Interviewer: What is the target?

Designer: A bacterial carrier domain-containing protein, possibly just one domain of it.

Interviewer: And the site?

Designer: A largely hydrophobic patch of helices and loops with acidic edges, facing the third and fourth helices of a 94-residue minibinder. All structures and effects here are computed, and none is confirmed by experiment.

Interviewer: The target sequence is: MTEVSNWLLSWFEQRGPVPGTTLEEKLQINYFESGLIDSMGVIELIAGVEDHFDIRFTERHFQERRFSFIGGLSEIIIQILQGEEGTNGVE

The starting binder is: SSEELRELIREIEELLEEAERFPYDERFKEAVKKLKELFERAKEYLKDDDEFIKFQMKFLERVENNPDMFIQFLKMLVKDLKKKVEKENEEEKQ

Structure prediction before any mutation:
Amino acid sequence: MTEVSNWLLSWFEQRGPVPGTTLEEKLQINYFESGLIDSMGVIELIAGVEDHFDIRFTERHFQERRFSFIGGLSEIIIQILQGEEGTNGVE
Amino acid sequence: SSEELRELIREIEELLEEAERFPYDERFKEAVKKLKELFERAKEYLKDDDEFIKFQMKFLERVENNPDMFIQFLKMLVKDLKKKVEKENEEEKQ
Repeated sequence: MTEVSNWLLSWFEQRGPVPGTTLEEKLQINYFESGLIDSMGVIELIAGVEDHFDIRFTERHFQERRFSFIGGLSEIIIQILQGEEGTNGVE
Repeated sequence: SSEELRELIREIEELLEEAERFPYDERFKEAVKKLKELFERAKEYLKDDDEFIKFQMKFLERVENNPDMFIQFLKMLVKDLKKKVEKENEEEKQ
């Protein structure tokens, strides 16, 4: 479990129980379809992530299907943070 | 009024159904344009939550070129709009 995935799970757990008995089960949750948050919750999540990690999601990030899953979102955030250090955007 | 907002929500639901059927068709872009117009009209009927619609529309615009994300979010938004209409009706009767 990465620092990013821990932050995301804590964010969701503060708003309600996250179903699943294992970490992998929780990371496979589609937070658009699970009922964990509502539409304003999605906006708050995105803003919270962008503010906390000092990043900005692009159109390509939203196009990735994994964006809708807790684990997939964590992966995207990590890739942005690694690419941000490179500054050339190649990964 | 509540009746006008209910009609707008029905129109939004019809456009959502069309978008789901043809997500990669040029008609999707036309549906997005119409949805933006409908949400602007709906905003005037949600006076206590006009910031709600503003933020939702901004997110829809961020993802309008991604039909899968747009449709997923729009489904959530429609559900939340229906709840707000039901809440406003209850508050008016109290």

Take p.Arg62Tyr. Binder Arg62 forms a salt bridge with target Glu50, hydrogen-bonds to the Phe57 backbone and lies against Phe62, near Arg56. Is predicted binding impaired?

Designer: Yes, severely. No reliable placement emerges. Tyrosine cannot make the salt bridge, which probably matters.

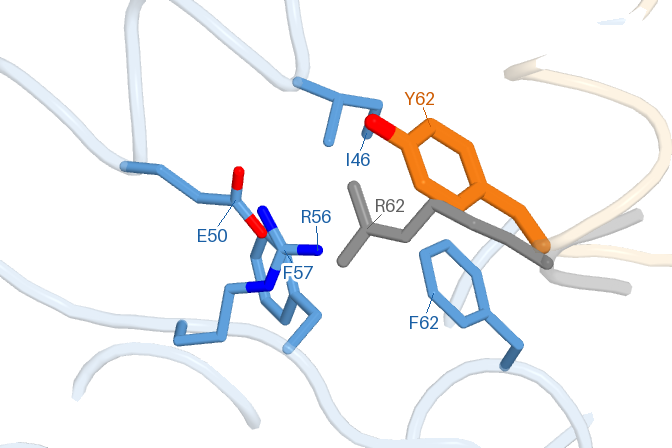
Here p.Arg62Tyr is overlaid on the earlier pose near target Glu50, Phe57 and Phe62, with the old side chain gray, the new orange and the target blue. Each close-up shows one of several predicted models, with close polar atoms joined by dashes; the description keeps to bonds found in a majority of the models.

Interviewer: Consider p.Asn65Lys with p.Asp80Phe. Asn65 hydrogen-bonds to target Glu59; Asp80 hydrogen-bonds to target Ser39, beside Asp38. Is this mutant predicted to bind more strongly?

Designer: No, far more weakly. Lys65 gains a salt bridge to target Glu59, but Phe80 makes no lasting contact, and binder Phe55 loses target Met40 and Ile43. Neither edit can be blamed alone.

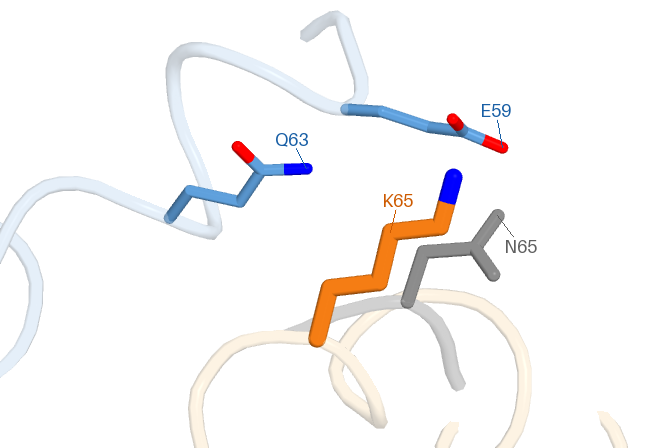
The p.Asn65Lys edit is shown with target Glu59 and Gln63.

Interviewer: Would p.Asp80Glu, at that same Ser39 contact, be weaker or stronger than the current lead?

Designer: Probably neither. Glu80 stays against target Asp38 but loses the Ser39 hydrogen bonds, so those seem dispensable.

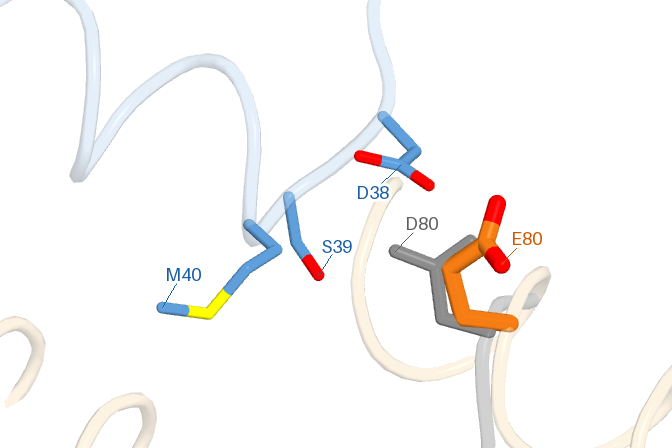
The p.Asp80Glu edit is shown with target Asp38, Ser39 and Met40.

Interviewer: Gln72 touches target Phe32 and hydrogen-bonds to Ser68; Leu77 grazes target Ser39. Do p.Gln72Trp and p.Leu77Val impair modelled binding?

Designer: Yes, greatly. Trp72 meets target Phe32 and Glu33 without the hydrogen bond, while Val77 still grazes Ser39. The ring may be too bulky, though valine could contribute.

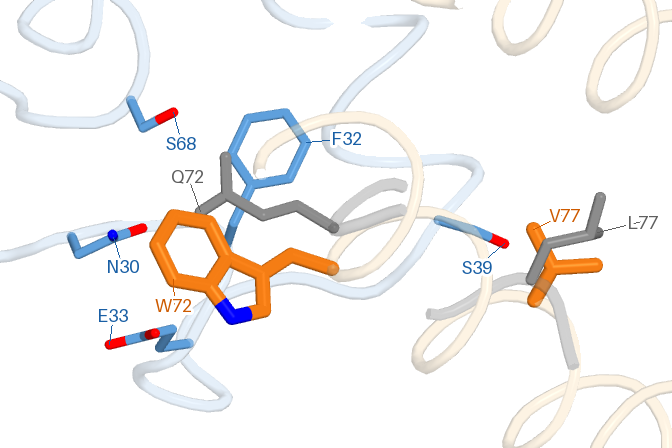
The p.Gln72Trp and p.Leu77Val edits are shown with target Phe32, Glu33, Ser39 and Ser68.

Interviewer: Now p.Gln72Phe with p.Met76Phe. Both old residues touch target Phe32, and Met76 also reaches Ile37, Asp38, Ser39 and Val42. Is stronger binding predicted?

Designer: No, much weaker, with no dependable arrangement. Rigid rings may fit badly where flexible chains lay.

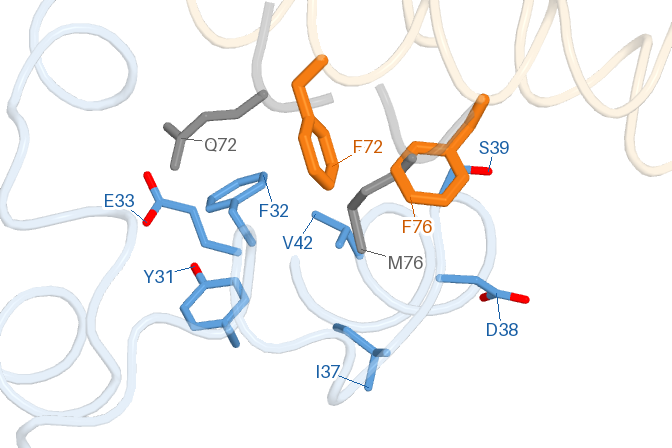
The p.Gln72Phe and p.Met76Phe edits are shown with target Phe32, Ile37 and Val42.

Interviewer: Would p.Arg62Trp, replacing the partner of target Glu50, be weaker or stronger?

Designer: Much weaker, most likely. Trp62 touches target Ile46 and Phe62, but the salt bridge and backbone hydrogen bond vanish, and binder Phe59 and Val63 lose target Phe62. As with tyrosine, a ring seems a poor substitute for arginine's polar bonds.

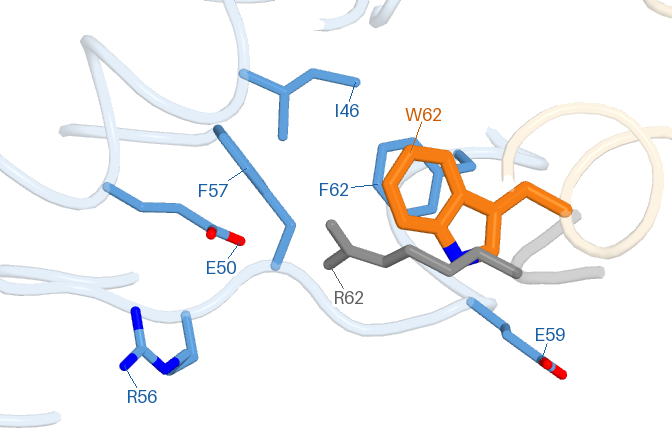
The p.Arg62Trp edit is shown with target Ile46, Glu50 and Phe62.

Interviewer: Phe52 only brushes target Ser39 and Met40. Does p.Phe52Leu impair predicted binding?

Designer: No, it's preserved. Leucine makes no persistent contact, suggesting the ring contributes little.

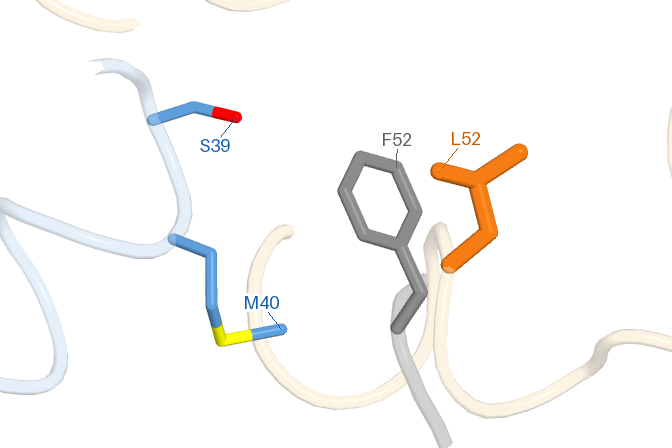
The p.Phe52Leu edit is shown with target Ser39 and Met40.

Interviewer: Pair p.Phe52Lys, at that fringe, with p.Gln72Ile, at the contact with target Phe32 and Ser68. Is this predicted to bind more strongly?

Designer: No, it appears comparable. Lys52 rests against target Met40, and Ile72 keeps Phe32 while losing Ser68. That hydrogen bond looks optional, unless the edits offset each other.

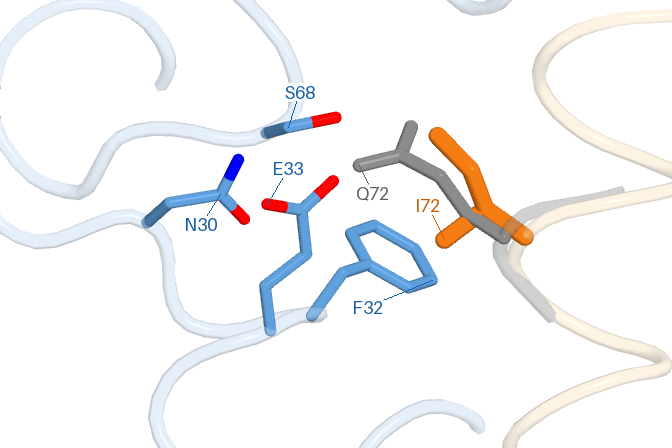
The p.Gln72Ile edit is shown with target Phe32 and Ser68.

Interviewer: Gln56 hydrogen-bonds to target Ser39 and touches Ile43. Would p.Gln56Glu with p.Gln72Asp, again beside target Phe32, be weaker or stronger?

Designer: Weaker, most likely. Glu56 keeps its contacts and adds a hydrogen bond to the target's Met40 backbone, but Asp72 sits near target Glu33. Extra negative charge may be repelled by this acidic surface.

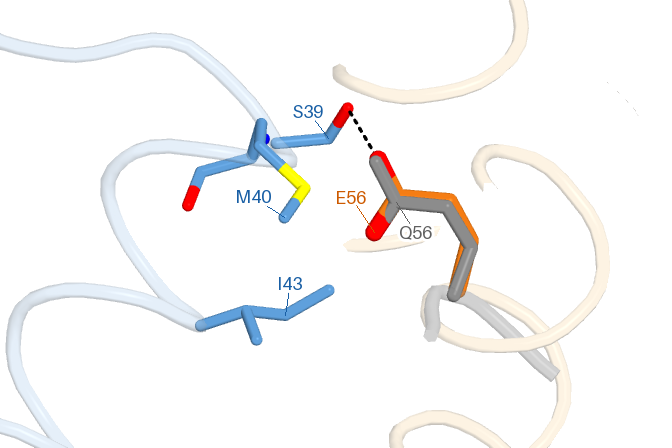
The p.Gln56Glu edit is shown with target Ser39, Met40 and Ile43.

Interviewer: Binder Phe59 lies against target Ile43, Ile46 and Phe62, and Asp80 bonds to target Ser39. Do p.Phe59Asn and p.Asp80Arg impair modelled binding?

Designer: Yes, heavily, and the binder's placement becomes uncertain. Losing a central hydrophobic ring is a plausible cause, though the arginine may share responsibility.

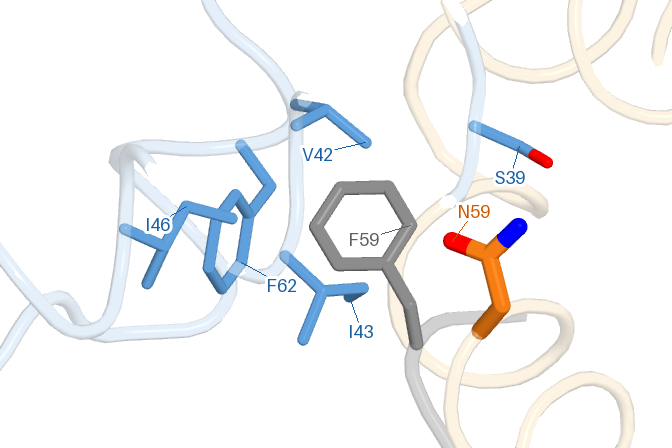
The p.Phe59Asn edit is shown with target Ile43, Ile46 and Phe62.

Interviewer: Take p.Gln56Asn with p.Phe73His. Both old residues contact target Ser39 and Ile43, and Phe73 also meets Phe32 and Val42. Is stronger binding predicted?

Designer: Yes, it appears stronger, and this becomes the current lead. Asn56 keeps its contacts, His73 keeps all but Phe32, and binder Phe52 settles against target Met40. Smaller polar side chains may fit better around Ser39, but neither edit is isolated.

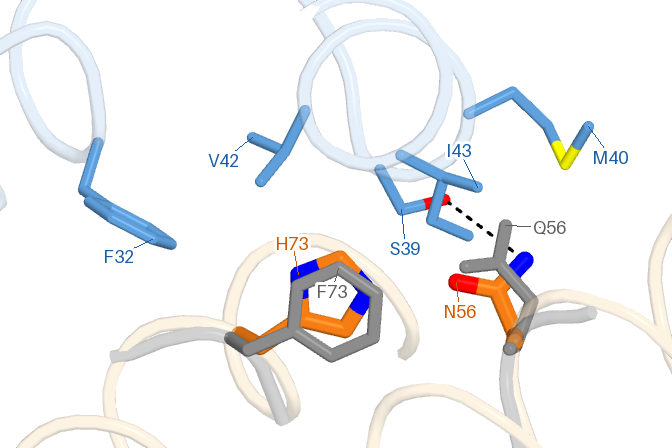
The p.Gln56Asn and p.Phe73His edits are shown with target Phe32, Ser39, Val42 and Ile43.

Interviewer: Would p.Leu77Met, where leucine skims target Ser39, be weaker or stronger than that lead?

Designer: Roughly equal in prediction. Methionine makes the same marginal contact, so the lead keeps leucine.

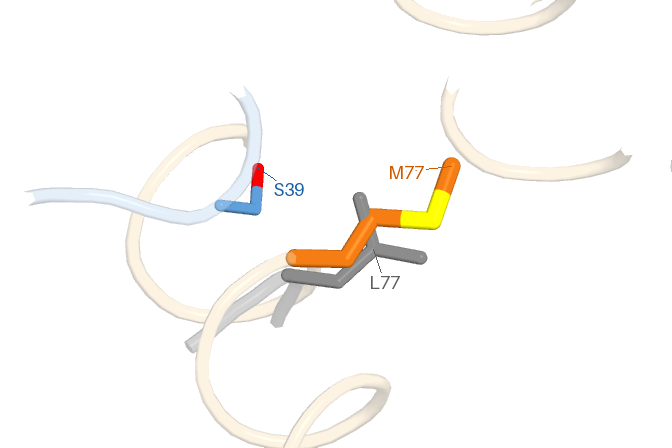
The p.Leu77Met edit is shown with target Ser39.

Interviewer: Phe70 has no consistent target contact. Does p.Phe70Tyr impair predicted binding?

Designer: Not at all; it's enhanced, and tyrosine joins the current lead. It also stays clear of the target, so contacts don't explain the gain.

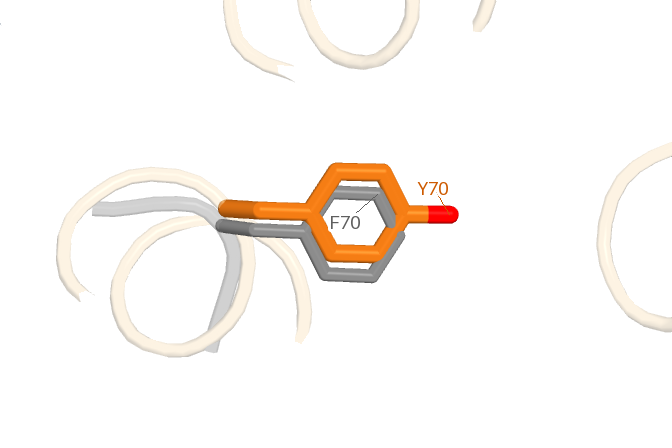
The p.Phe70Tyr edit is shown with no target residue close enough to draw.

Interviewer: Consider p.Arg6Leu with p.Met69Tyr. Arg6 is off the interface; Met69 nestles among target Phe32, Phe62 and Phe67. Is this predicted to bind more strongly?

Designer: No, far more weakly, without a trustworthy docking. Tyrosine may crowd that aromatic cluster, though an effect of Leu6 on the fold remains possible.

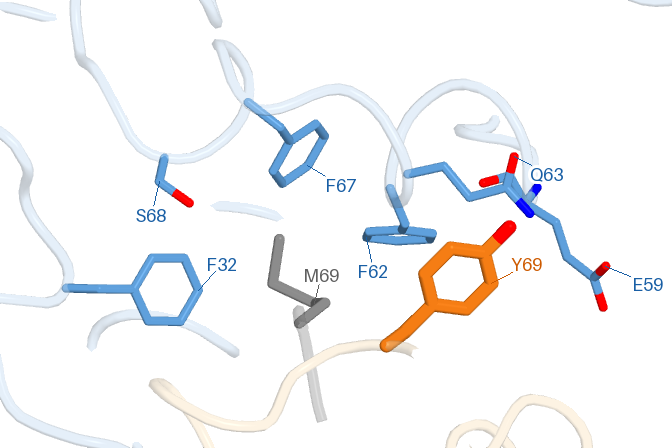
The p.Met69Tyr edit is overlaid on the earlier pose near target Phe32, Phe62 and Phe67.

Interviewer: Phe55 touches target Met40. Would p.Phe55Lys be weaker or stronger?

Designer: Probably neither. Lysine keeps that contact, presumably through its hydrocarbon stem.

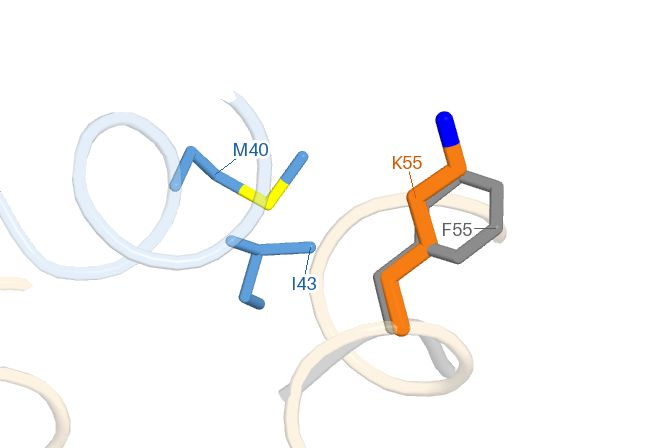
The p.Phe55Lys edit is shown with target Met40 and Ile43.

Interviewer: Asn56 bonds to target Ser39 and touches Ile43. Does p.Asn56Arg impair modelled binding?

Designer: Yes, sharply. Arginine keeps both contacts and reaches target Met40, which binder Phe52 loses. A long, charged chain may be hard to accommodate here.

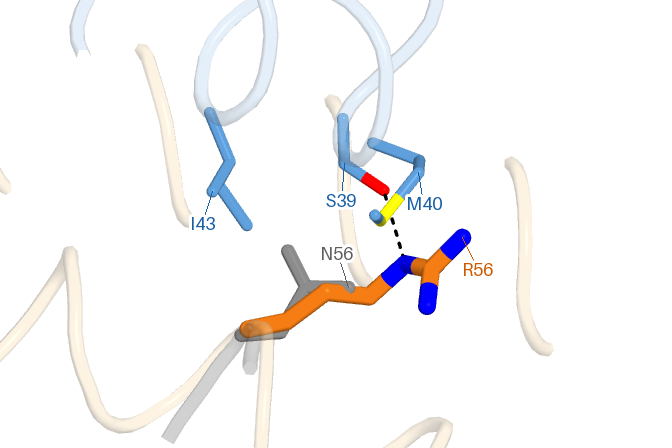
The p.Asn56Arg edit is shown with target Ser39, Met40 and Ile43.

Interviewer: Combine p.Asn56Phe, at that Ser39 bond, with p.Phe59Tyr, whose phenylalanine now touches target Val42, Ile43, Ile46 and Phe62. Is stronger binding predicted?

Designer: No, much weaker, and no convincing complex forms. Phe56 adds bulk and cannot supply the hydrogen bond, while Tyr59 may bury a hydroxyl. Either could be responsible.

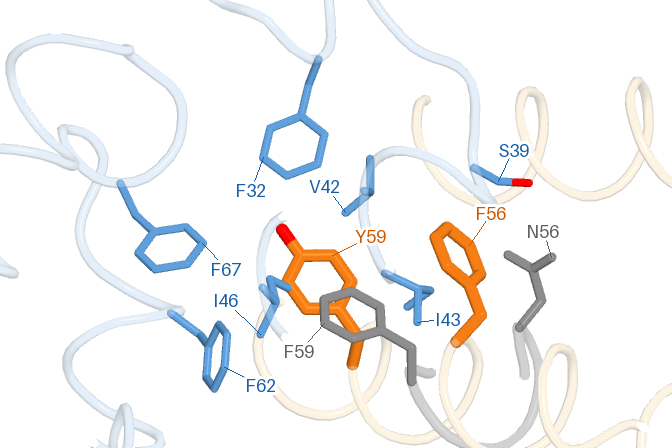
The p.Asn56Phe and p.Phe59Tyr edits are shown with target Ser39, Ile43, Ile46 and Phe62.

Interviewer: Met57 makes no regular contact, while Met76 spans target Phe32, Ile37, Asp38, Ser39 and Val42. Would p.Met57Ile with p.Met76Leu be weaker or stronger?

Designer: Probably about equal. Ile57 stays off the target, and Leu76 retains only Phe32 and Ser39, which apparently suffices. The lead is unchanged.

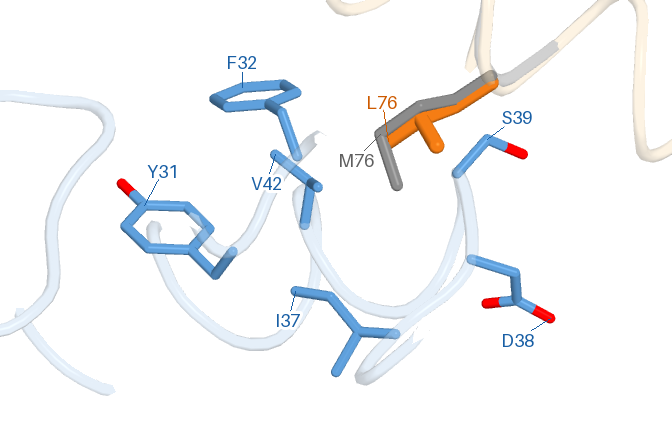
The p.Met76Leu edit is shown with target Phe32, Ile37, Ser39 and Val42.

Interviewer: Which design is best overall?

Designer: The one carrying p.Gln56Asn, p.Phe73His and p.Phe70Tyr. It is predicted to bind far better than the start, with a confidently modelled interface.

Its sequence is: SSEELRELIREIEELLEEAERFPYDERFKEAVKKLKELFERAKEYLKDDDEFIKFNMKFLERVENNPDMYIQHLKMLVKDLKKKVEKENEEEKQ

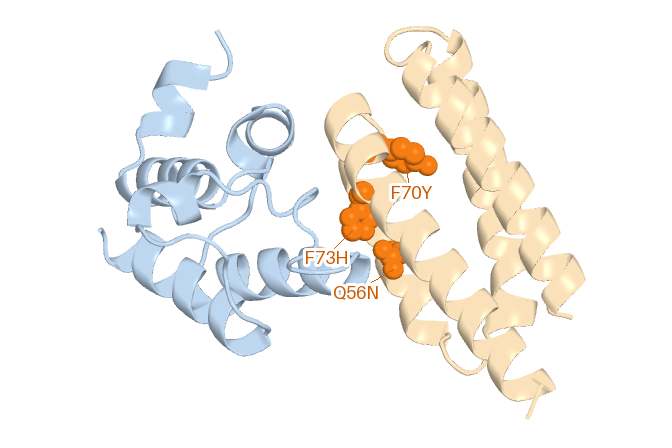
The final complex shows the target in pale blue, the binder in pale orange and the changed side chains as orange spheres.

Interviewer: What does this target want from a binder?

Designer: The predictions favor arginine at binder position 62, facing target Glu50, and a hydrophobic core of binder Phe59, Met69 and methionine or leucine at 76, though the evidence for that core comes from paired edits. Around target Ser39 they favor the compact, polar pair Asn56 and His73, with Tyr70 helping away from the interface. Binder positions 52 and 55 tolerate variety, 77 accepts methionine and 80 either acid.

They disfavor aromatic rings at binder 62 and arginine at 56. Less certainly, they argue against rings at 56, 69, 72 and 76, polar groups at 59, and added acids at 56 and 72.